Minibinder design against a VRR-NUC domain-containing protein

The starting design is a 90-residue helical minibinder that lays its second and third helices against a VRR-NUC domain-containing protein from a Verrucomicrobiaceae bacterium. All structures and outcomes here are model predictions, untested by experiment.

Target sequence: MGPNPDKTMGTETEIQAAIRTLSRGNIRLFRNSSGLCECRGFPIHYGIPGKGGADLLGWTTVRIGPEHIGRAIAVFTSIEVKKPKEGPRENQEKWLTAVTVAGGIAGIAHSKYEAEQIISGF

Starting design: NKEKEIQKELYKIAKELKSLLEKKGKEGTPIYFTVESLVRVMKFIAKGEYAKEELEGIYEFLKSIEKKLKNDPEARSLLKEMKKLVKMLQ

Backbone model:
């Protein structure tokens, strides 16, 4: 058995916290709270995509350069869904603004059609 | 103060741009929802709820909208003014 590489290694929670300090400037990382809970006697997988999602999700904003031409990329897309008379909470508006400012796709949709239009505006 | 005036003016002009698109029958189109997002951004600017680092991203967002509305002189005029004001906040 080889030597222990680092006796000061933290718990998974401590490691995750350290990694989250990268979340500034062009990098944004968020905790993906995921797992299995019992809701009214039924198991529910929560988080993204439910089962198997990564612990941290987010984006890295990059300026497109010549090396990106022809490459497919994923564009961070965040849509708040509301009924026609229901408005977003201020925290939801702040989140959508953060996505927009980072260069992603964000909007409030009351239908599939509106969501398609929001995404098409990229 | 001057900074607050700029912040409020940005929000006003963003709303004017949205209204202009409504008058031109663009409600519900992709560009309309993009401008709706711009209004939301400028709402927080008007509240002073932004970081200076975000102003570069906001400026680039304005440029992308300007490209999409390049054939609309009224829209371009509003967007040029917003770009100028964002620069003044930097």
């Amino acid at each position: 058995m080889g030597p222990n590489p680092d006796k000061t290694m933290g718990t998974e929670t401590e490691i995750q916290a350290a990694i989250r300090t990268l979340s500034r400037g062009n990098i944004r990382l968020f905790r993906n709270s995921s797992g299995l809970c019992e809701c009214r006697g039924f198991p529910i997988h929560y988080g993204i995509p439910g089962k198997g999602g990564a612990d941290l999700l987010g984006w890295t904003t990059v300026r497109i350069g010549p090396e990106h031409i022809g490459r497919a990329i994923a564009v961070f897309t965040s849509i708040e869904v509301k009924k026609p008379k229901e408005g977003p909470r201020e925290n939801q508006e702040k989140w959508l603004t953060a996505v927009t400012v980072a260069g992603g796709i964000a909007g409030i949709a009351h239908s599939k059609y509106e969501a398609e239009q929001i995404i098409s505006g990229f | 103060n001057k900074e607050k005036e700029i912040q409020k003016e940005l929000y006003k002009i963003a709303k004017e741009l949205k209204s202009l698109l409504e008058k031109k029958g663009k409600e519900g189109t992709p560009i309309y929802f993009t401008v709706e997002s711009l209004v939301r951004v400028m709402k927080f600017i008007a509240k002073g709820e932004y970081a200076k680092e975000e102003l570069e991203g906001i400026y680039e967002f304005l440029k992308s909208i300007e490209k999409k509305l390049k054939n609309d002189p009224e829209a371009r005029s509003l967007l040029k003014e917003m770009k100028k004001l964002v620069k003044m906040l930097q």

Binder helix 2 runs across the target helices bearing E90 to V101 and E114 to G121, and the strand around A106. Helix 3 reaches the target's T100, V101, R63 and C-terminus. Each mutant is made from, and compared with, the baseline, meaning the best design so far. Mutations are always in the binder, and the partners named for them are target residues.

1. T29R+F33N+T34A. F33 rests on target E114, Q117 and I118, while T29 grazes Q117 and T34 grazes G121. Predicted binding is far weaker. No reliable pose emerges, so there are no new contacts to read. Losing the ring that covers I118 is a plausible cause.

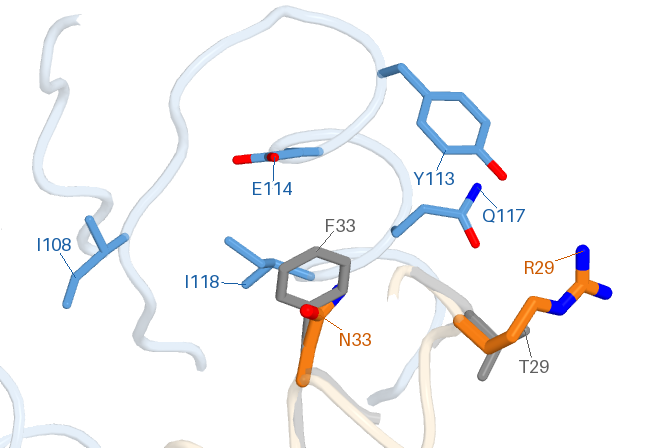
F33N and T29R near target E114, Q117 and I118, with old side chains gray, new ones orange and target residues blue. Here and below, any dashes link polar atoms that lie close in one sampled model; the description keeps to bonds found in a majority of the models.

2. R40N+F61E. R40 lies along target E93, L96 and I108, and F61 sits on T100. The modelled interaction gets much weaker, and the binder's placement is uncertain. Both mutations put smaller polar groups where large side chains covered the target, which probably costs packing.

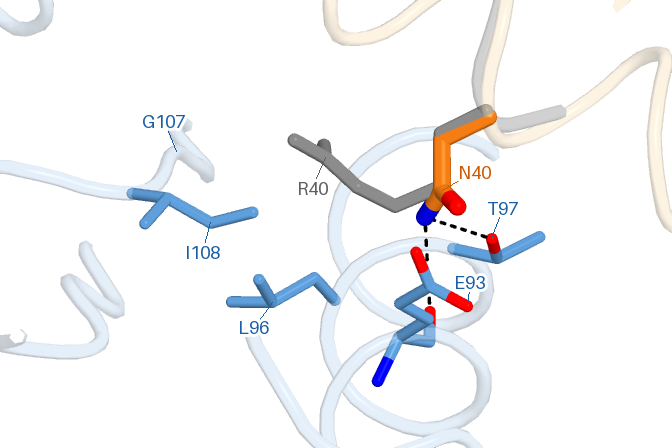
R40N near target E93, L96 and I108.

3. F33T+K47E+E60V. F33 covers the target's I118 patch, K47 forms a salt bridge with E90, and E60 brushes R63. Predicted binding falls sharply, again without a dependable pose. Besides the loss of the ring, an acid at 47 would be expected to repel target E90.

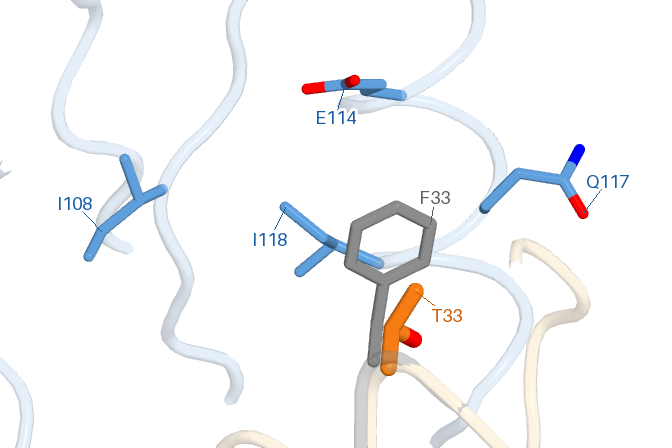
F33T near target E114, Q117 and I118.

4. E9K+F33Q+T34D. E9 has no lasting target contact, F33 lies on E114, Q117 and I118, and T34 skims G121. This mutant's predicted binding is far weaker. Q33 keeps Q117 and I118 but loses E114, D34 still only skims G121, and binder K68 loses its hydrogen bond to target F122. Glutamine is probably a poor substitute for a broad nonpolar face.

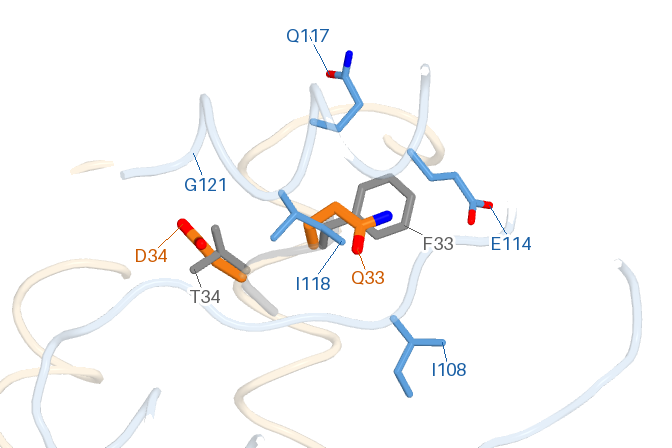
F33Q and T34D near target Q117, I118 and G121.

5. E49A+I58L+K68I. E49 pairs with target K94 but sits near the like-charged E90. I58 rests on V101, and K68 hydrogen-bonds to the backbone of G121 and F122. The modelled interaction gets weaker. A49 and I68 make no lasting contact, L58 hardly reaches V101, and binder R40, F44 and K47 lose contacts with target E93 or E90. Removing polar anchors at both ends likely loosens the fit.

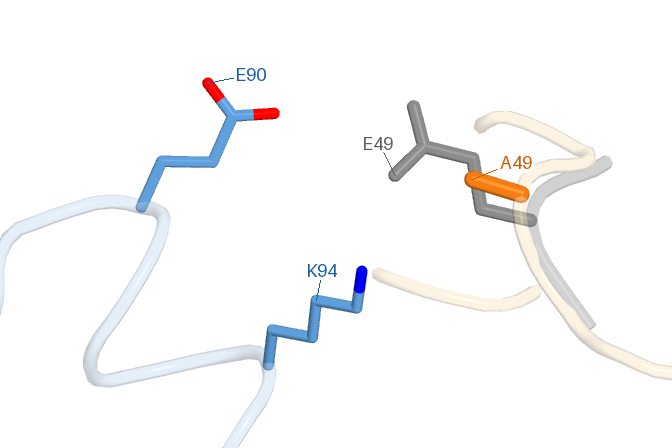
E49A near target E90 and K94.

6. R40V+E56R. R40 spans target E93, L96 and I108, and E56 forms a salt bridge with R63. Predicted binding is weaker. V40 reaches only E93, and R56 places a positive charge against R63. Shorter reach and repulsion may both matter, and a new backbone hydrogen bond from binder G28 to target Y113 does not compensate.

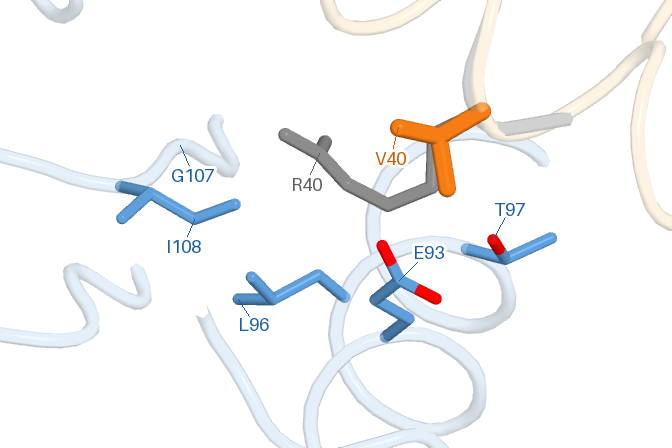
R40V near target E93, L96 and I108.

7. S37N+E49D. S37 hydrogen-bonds to the backbone of target A106, and E49 lies between K94 and E90. Predicted binding is stronger, and this mutant becomes the baseline. N37 keeps the backbone bond, while the shorter D49 holds K94 without crowding E90. Binder R40 also gains a salt bridge with target E93 and packing on T97. Reduced repulsion may help, but neither mutation is tested alone.

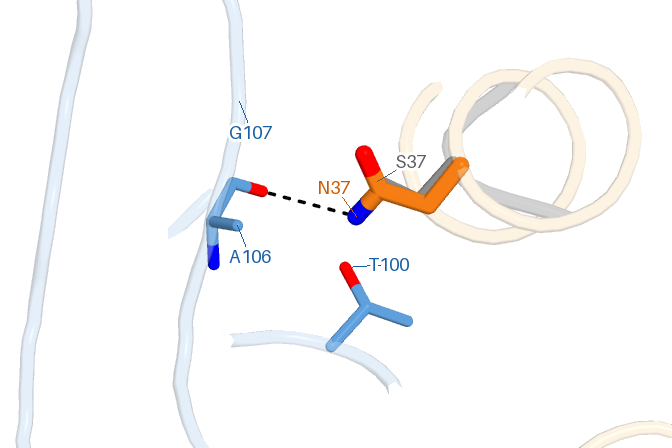
S37N near target T100, A106 and G107.

8. F44G+I58V+F61Y. F44 lies across target E90, E93, K94 and T97, with I58 on V101 and F61 on T100. The modelled interaction weakens. G44 loses its hold on the target, V58 just grazes V101, and Y61 stays on T100. Binder N37 shifts from target A106 to T100, and R40 loses its recent gains. Glycine is the likeliest culprit, since it removes a large surface and tends to destabilize helices.

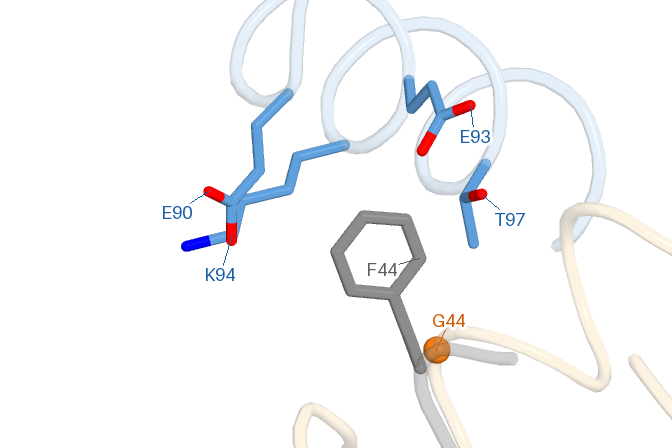
F44G near target E90, E93, K94 and T97.

9. T29Q+F33L+T34E. F33 sits on the target's I118 patch, flanked by light contacts from T29 to Q117 and T34 to G121. Predicted binding is much weaker. L33 misses E114, and Q29 and E34 remain marginal. Binder P30 leaves target S120, and R40 leaves T97 and I108. Leucine's greasiness may not replace the shape of a flat ring.

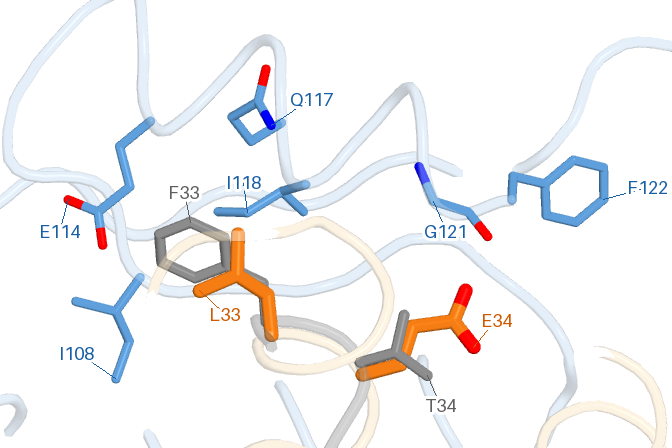
F33L and T34E near target Q117, I118, G121 and F122.

10. R40T+F44E. Together R40 and F44 cover the target from E90 to T97, and R40 also reaches I108. The modelled interaction gets far weaker. T40 touches only E93, and E44, though still on K94 and T97, brings a negative charge close to E93. The binder's V41 loses target V101 and its D49 loses K94. Lost packing and repulsion probably outweigh new hydrogen bonds to target Y113 and T100.

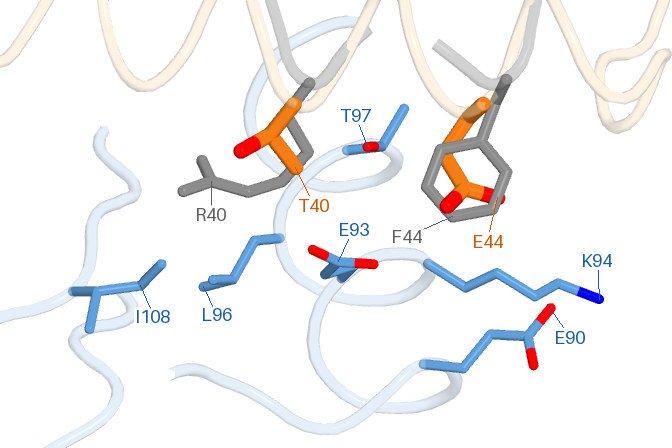
F44E and R40T near target E90, E93, K94 and T97.

11. I58V+E60D+K67N. I58 rests on target V101, E60 forms a salt bridge with R63 in this baseline, and K67 has no lasting contact. Predicted binding strengthens, and all three mutations are carried forward. V58 and D60 keep the same partners and N67 stays clear of the target, so the contacts do not explain the gain.

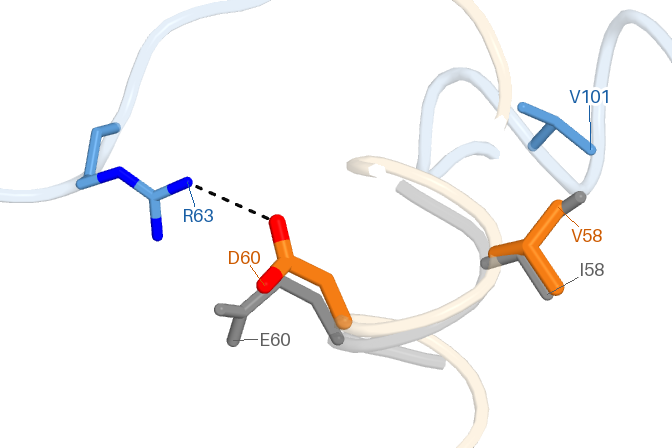
I58V and E60D near target V101 and R63.

12. T34N. T34 makes only glancing contact with target G121. The modelled interaction gets stronger, giving a new baseline. N34 hydrogen-bonds to the G121 backbone, probably because its amide reaches further than threonine's hydroxyl. Here the gain belongs to a single mutation.

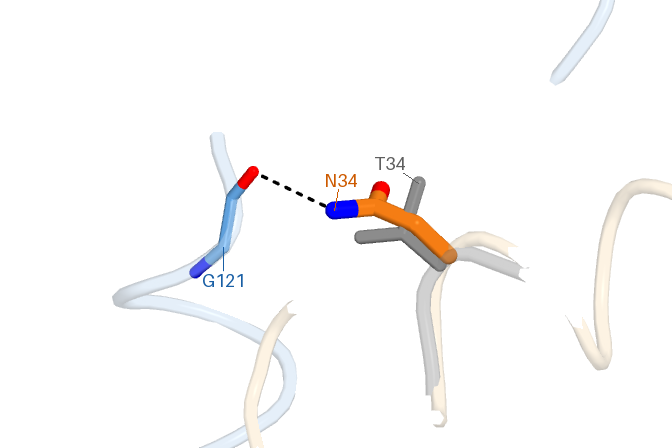
T34N near target G121.

13. P30Y+F33W. P30 sits on target Q117, and F33 on E114, Q117 and I118. Predicted binding drops steeply. W33 keeps the same partners, and Y30 makes a backbone hydrogen bond to Q117 and lies on S120 and G121, while binder R40 loses target T97. The contacts do not account for so large a drop, though the added bulk may strain the fit.

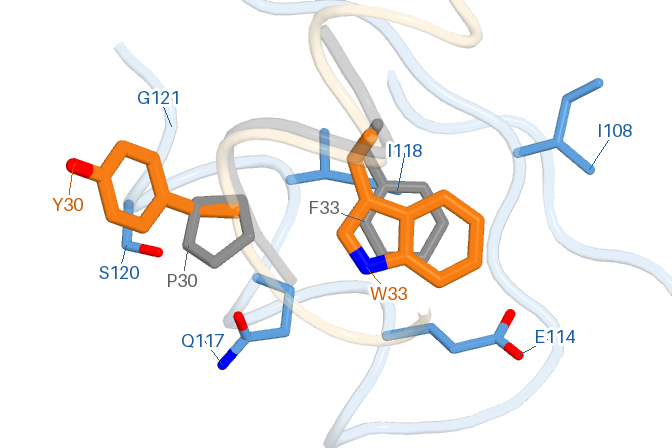
F33W and P30Y near target Q117, I118, S120 and G121.

14. F33Y+K43Q+D60N. F33 covers the target's I118 patch, while K43 and D60 form salt bridges with E93 and R63. The modelled interaction is weaker. Y33 keeps the ring's partners, but Q43 disengages, N60 only brushes R63, and binder R40 loses its bridge to target E93. The missing charge pairs could explain this without any penalty from tyrosine.

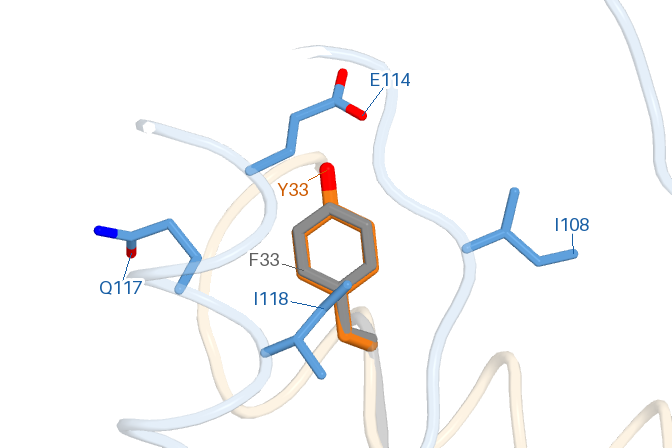
F33Y near target E114, Q117 and I118.

15. P30N+F33L+V58Y. P30 rests on target Q117, F33 on E114, Q117 and I118, and V58 on V101. Predicted binding is far weaker. N30 adds hydrogen bonds to Q117 and Y58 stays on V101, but L33 loses Q117. Binder N34 loses its bond to target G121, and R40 slips off T97. As in mutant 9, leucine seems to cover the patch incompletely.

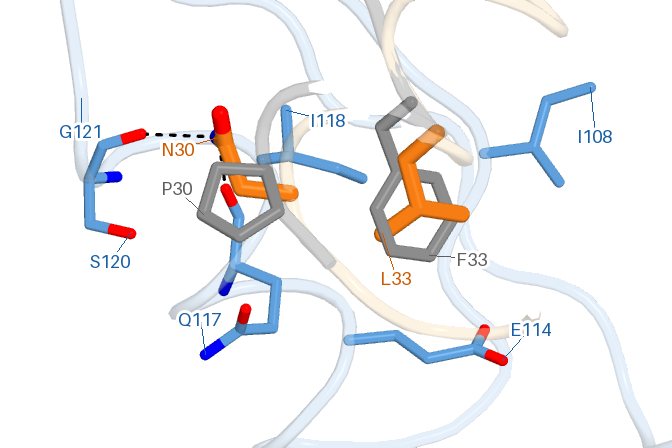
F33L and P30N near target E114, Q117 and I118.

16. E36L+V41I+K52P. V41 nestles against target T97, T100 and V101, while E36 and K52 make no lasting contact. Predicted binding is essentially unchanged, and the baseline stays. I41 keeps valine's partners, and L36 and P52 remain off the target. Binder R40 and F44 lose some packing, yet the extra methyl at 41 appears tolerable.

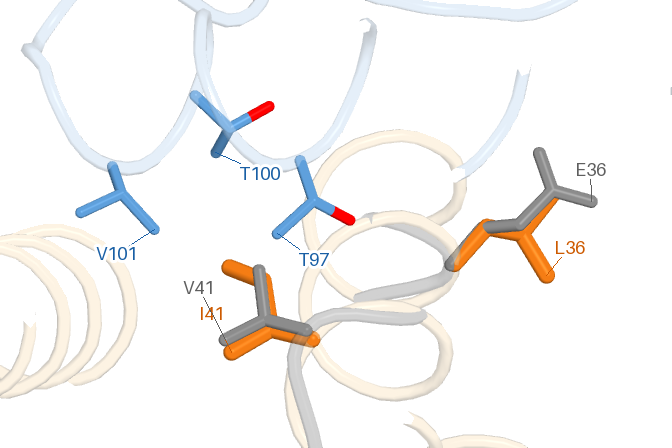
V41I and E36L, with target T97, T100 and V101.

17. R40F. R40 lies on target E93, L96, T97 and I108 and forms a salt bridge with E93. The modelled interaction gets weaker. F40 keeps much of the packing and adds P88, and binder N37 gains target L96, but the salt bridge and T97 contact are gone. The site seems to reward arginine's combination of a long stem and a charged tip.

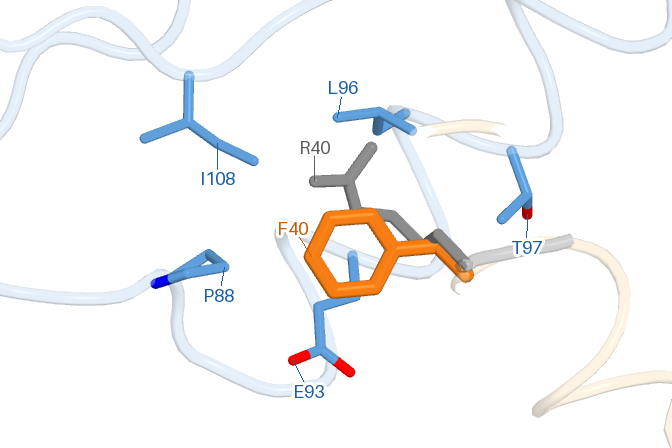
R40F near target P88, E93, L96 and I108.

The best design is mutant 12, which carries T34N+S37N+E49D+I58V+E60D+K67N. Its predicted binding is far stronger than the starting design's, and its interface is modelled with confidence.

Final design: NKEKEIQKELYKIAKELKSLLEKKGKEGTPIYFNVENLVRVMKFIAKGDYAKEELEGVYDFLKSIENKLKNDPEARSLLKEMKKLVKMLQ

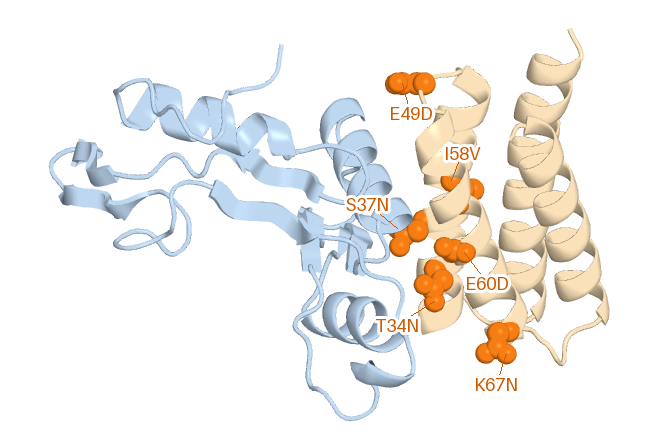
The final complex, with the target pale blue, the binder pale orange and side chains that differ from the start as orange spheres.

The predictions favor an interface carried by binder helix 2: phenylalanine at 33 over target I118, arginine at 40 across E93, L96, T97 and I108, a small branched side chain at 41, and phenylalanine at 44 along E90 to T97. Every mutant replacing F33, R40 or F44 has weaker predicted binding, though only R40F is tested alone. From helix 3, V58 and F61 cover target V101 and T100.

Around this core, the models favor hydrogen bonds to the target backbone, from N34 and K68 to G121 and from N37 to A106. They also favor complementary charges: lysines at 43 and 47 for target E93 and E90, a short acid at 49 for K94, and acids at 56 and 60 for R63. They argue against shrinking the large core side chains, adding bulk at 30 and 33 together, neutralizing salt bridges, and placing like charges opposite target E90, E93 or R63.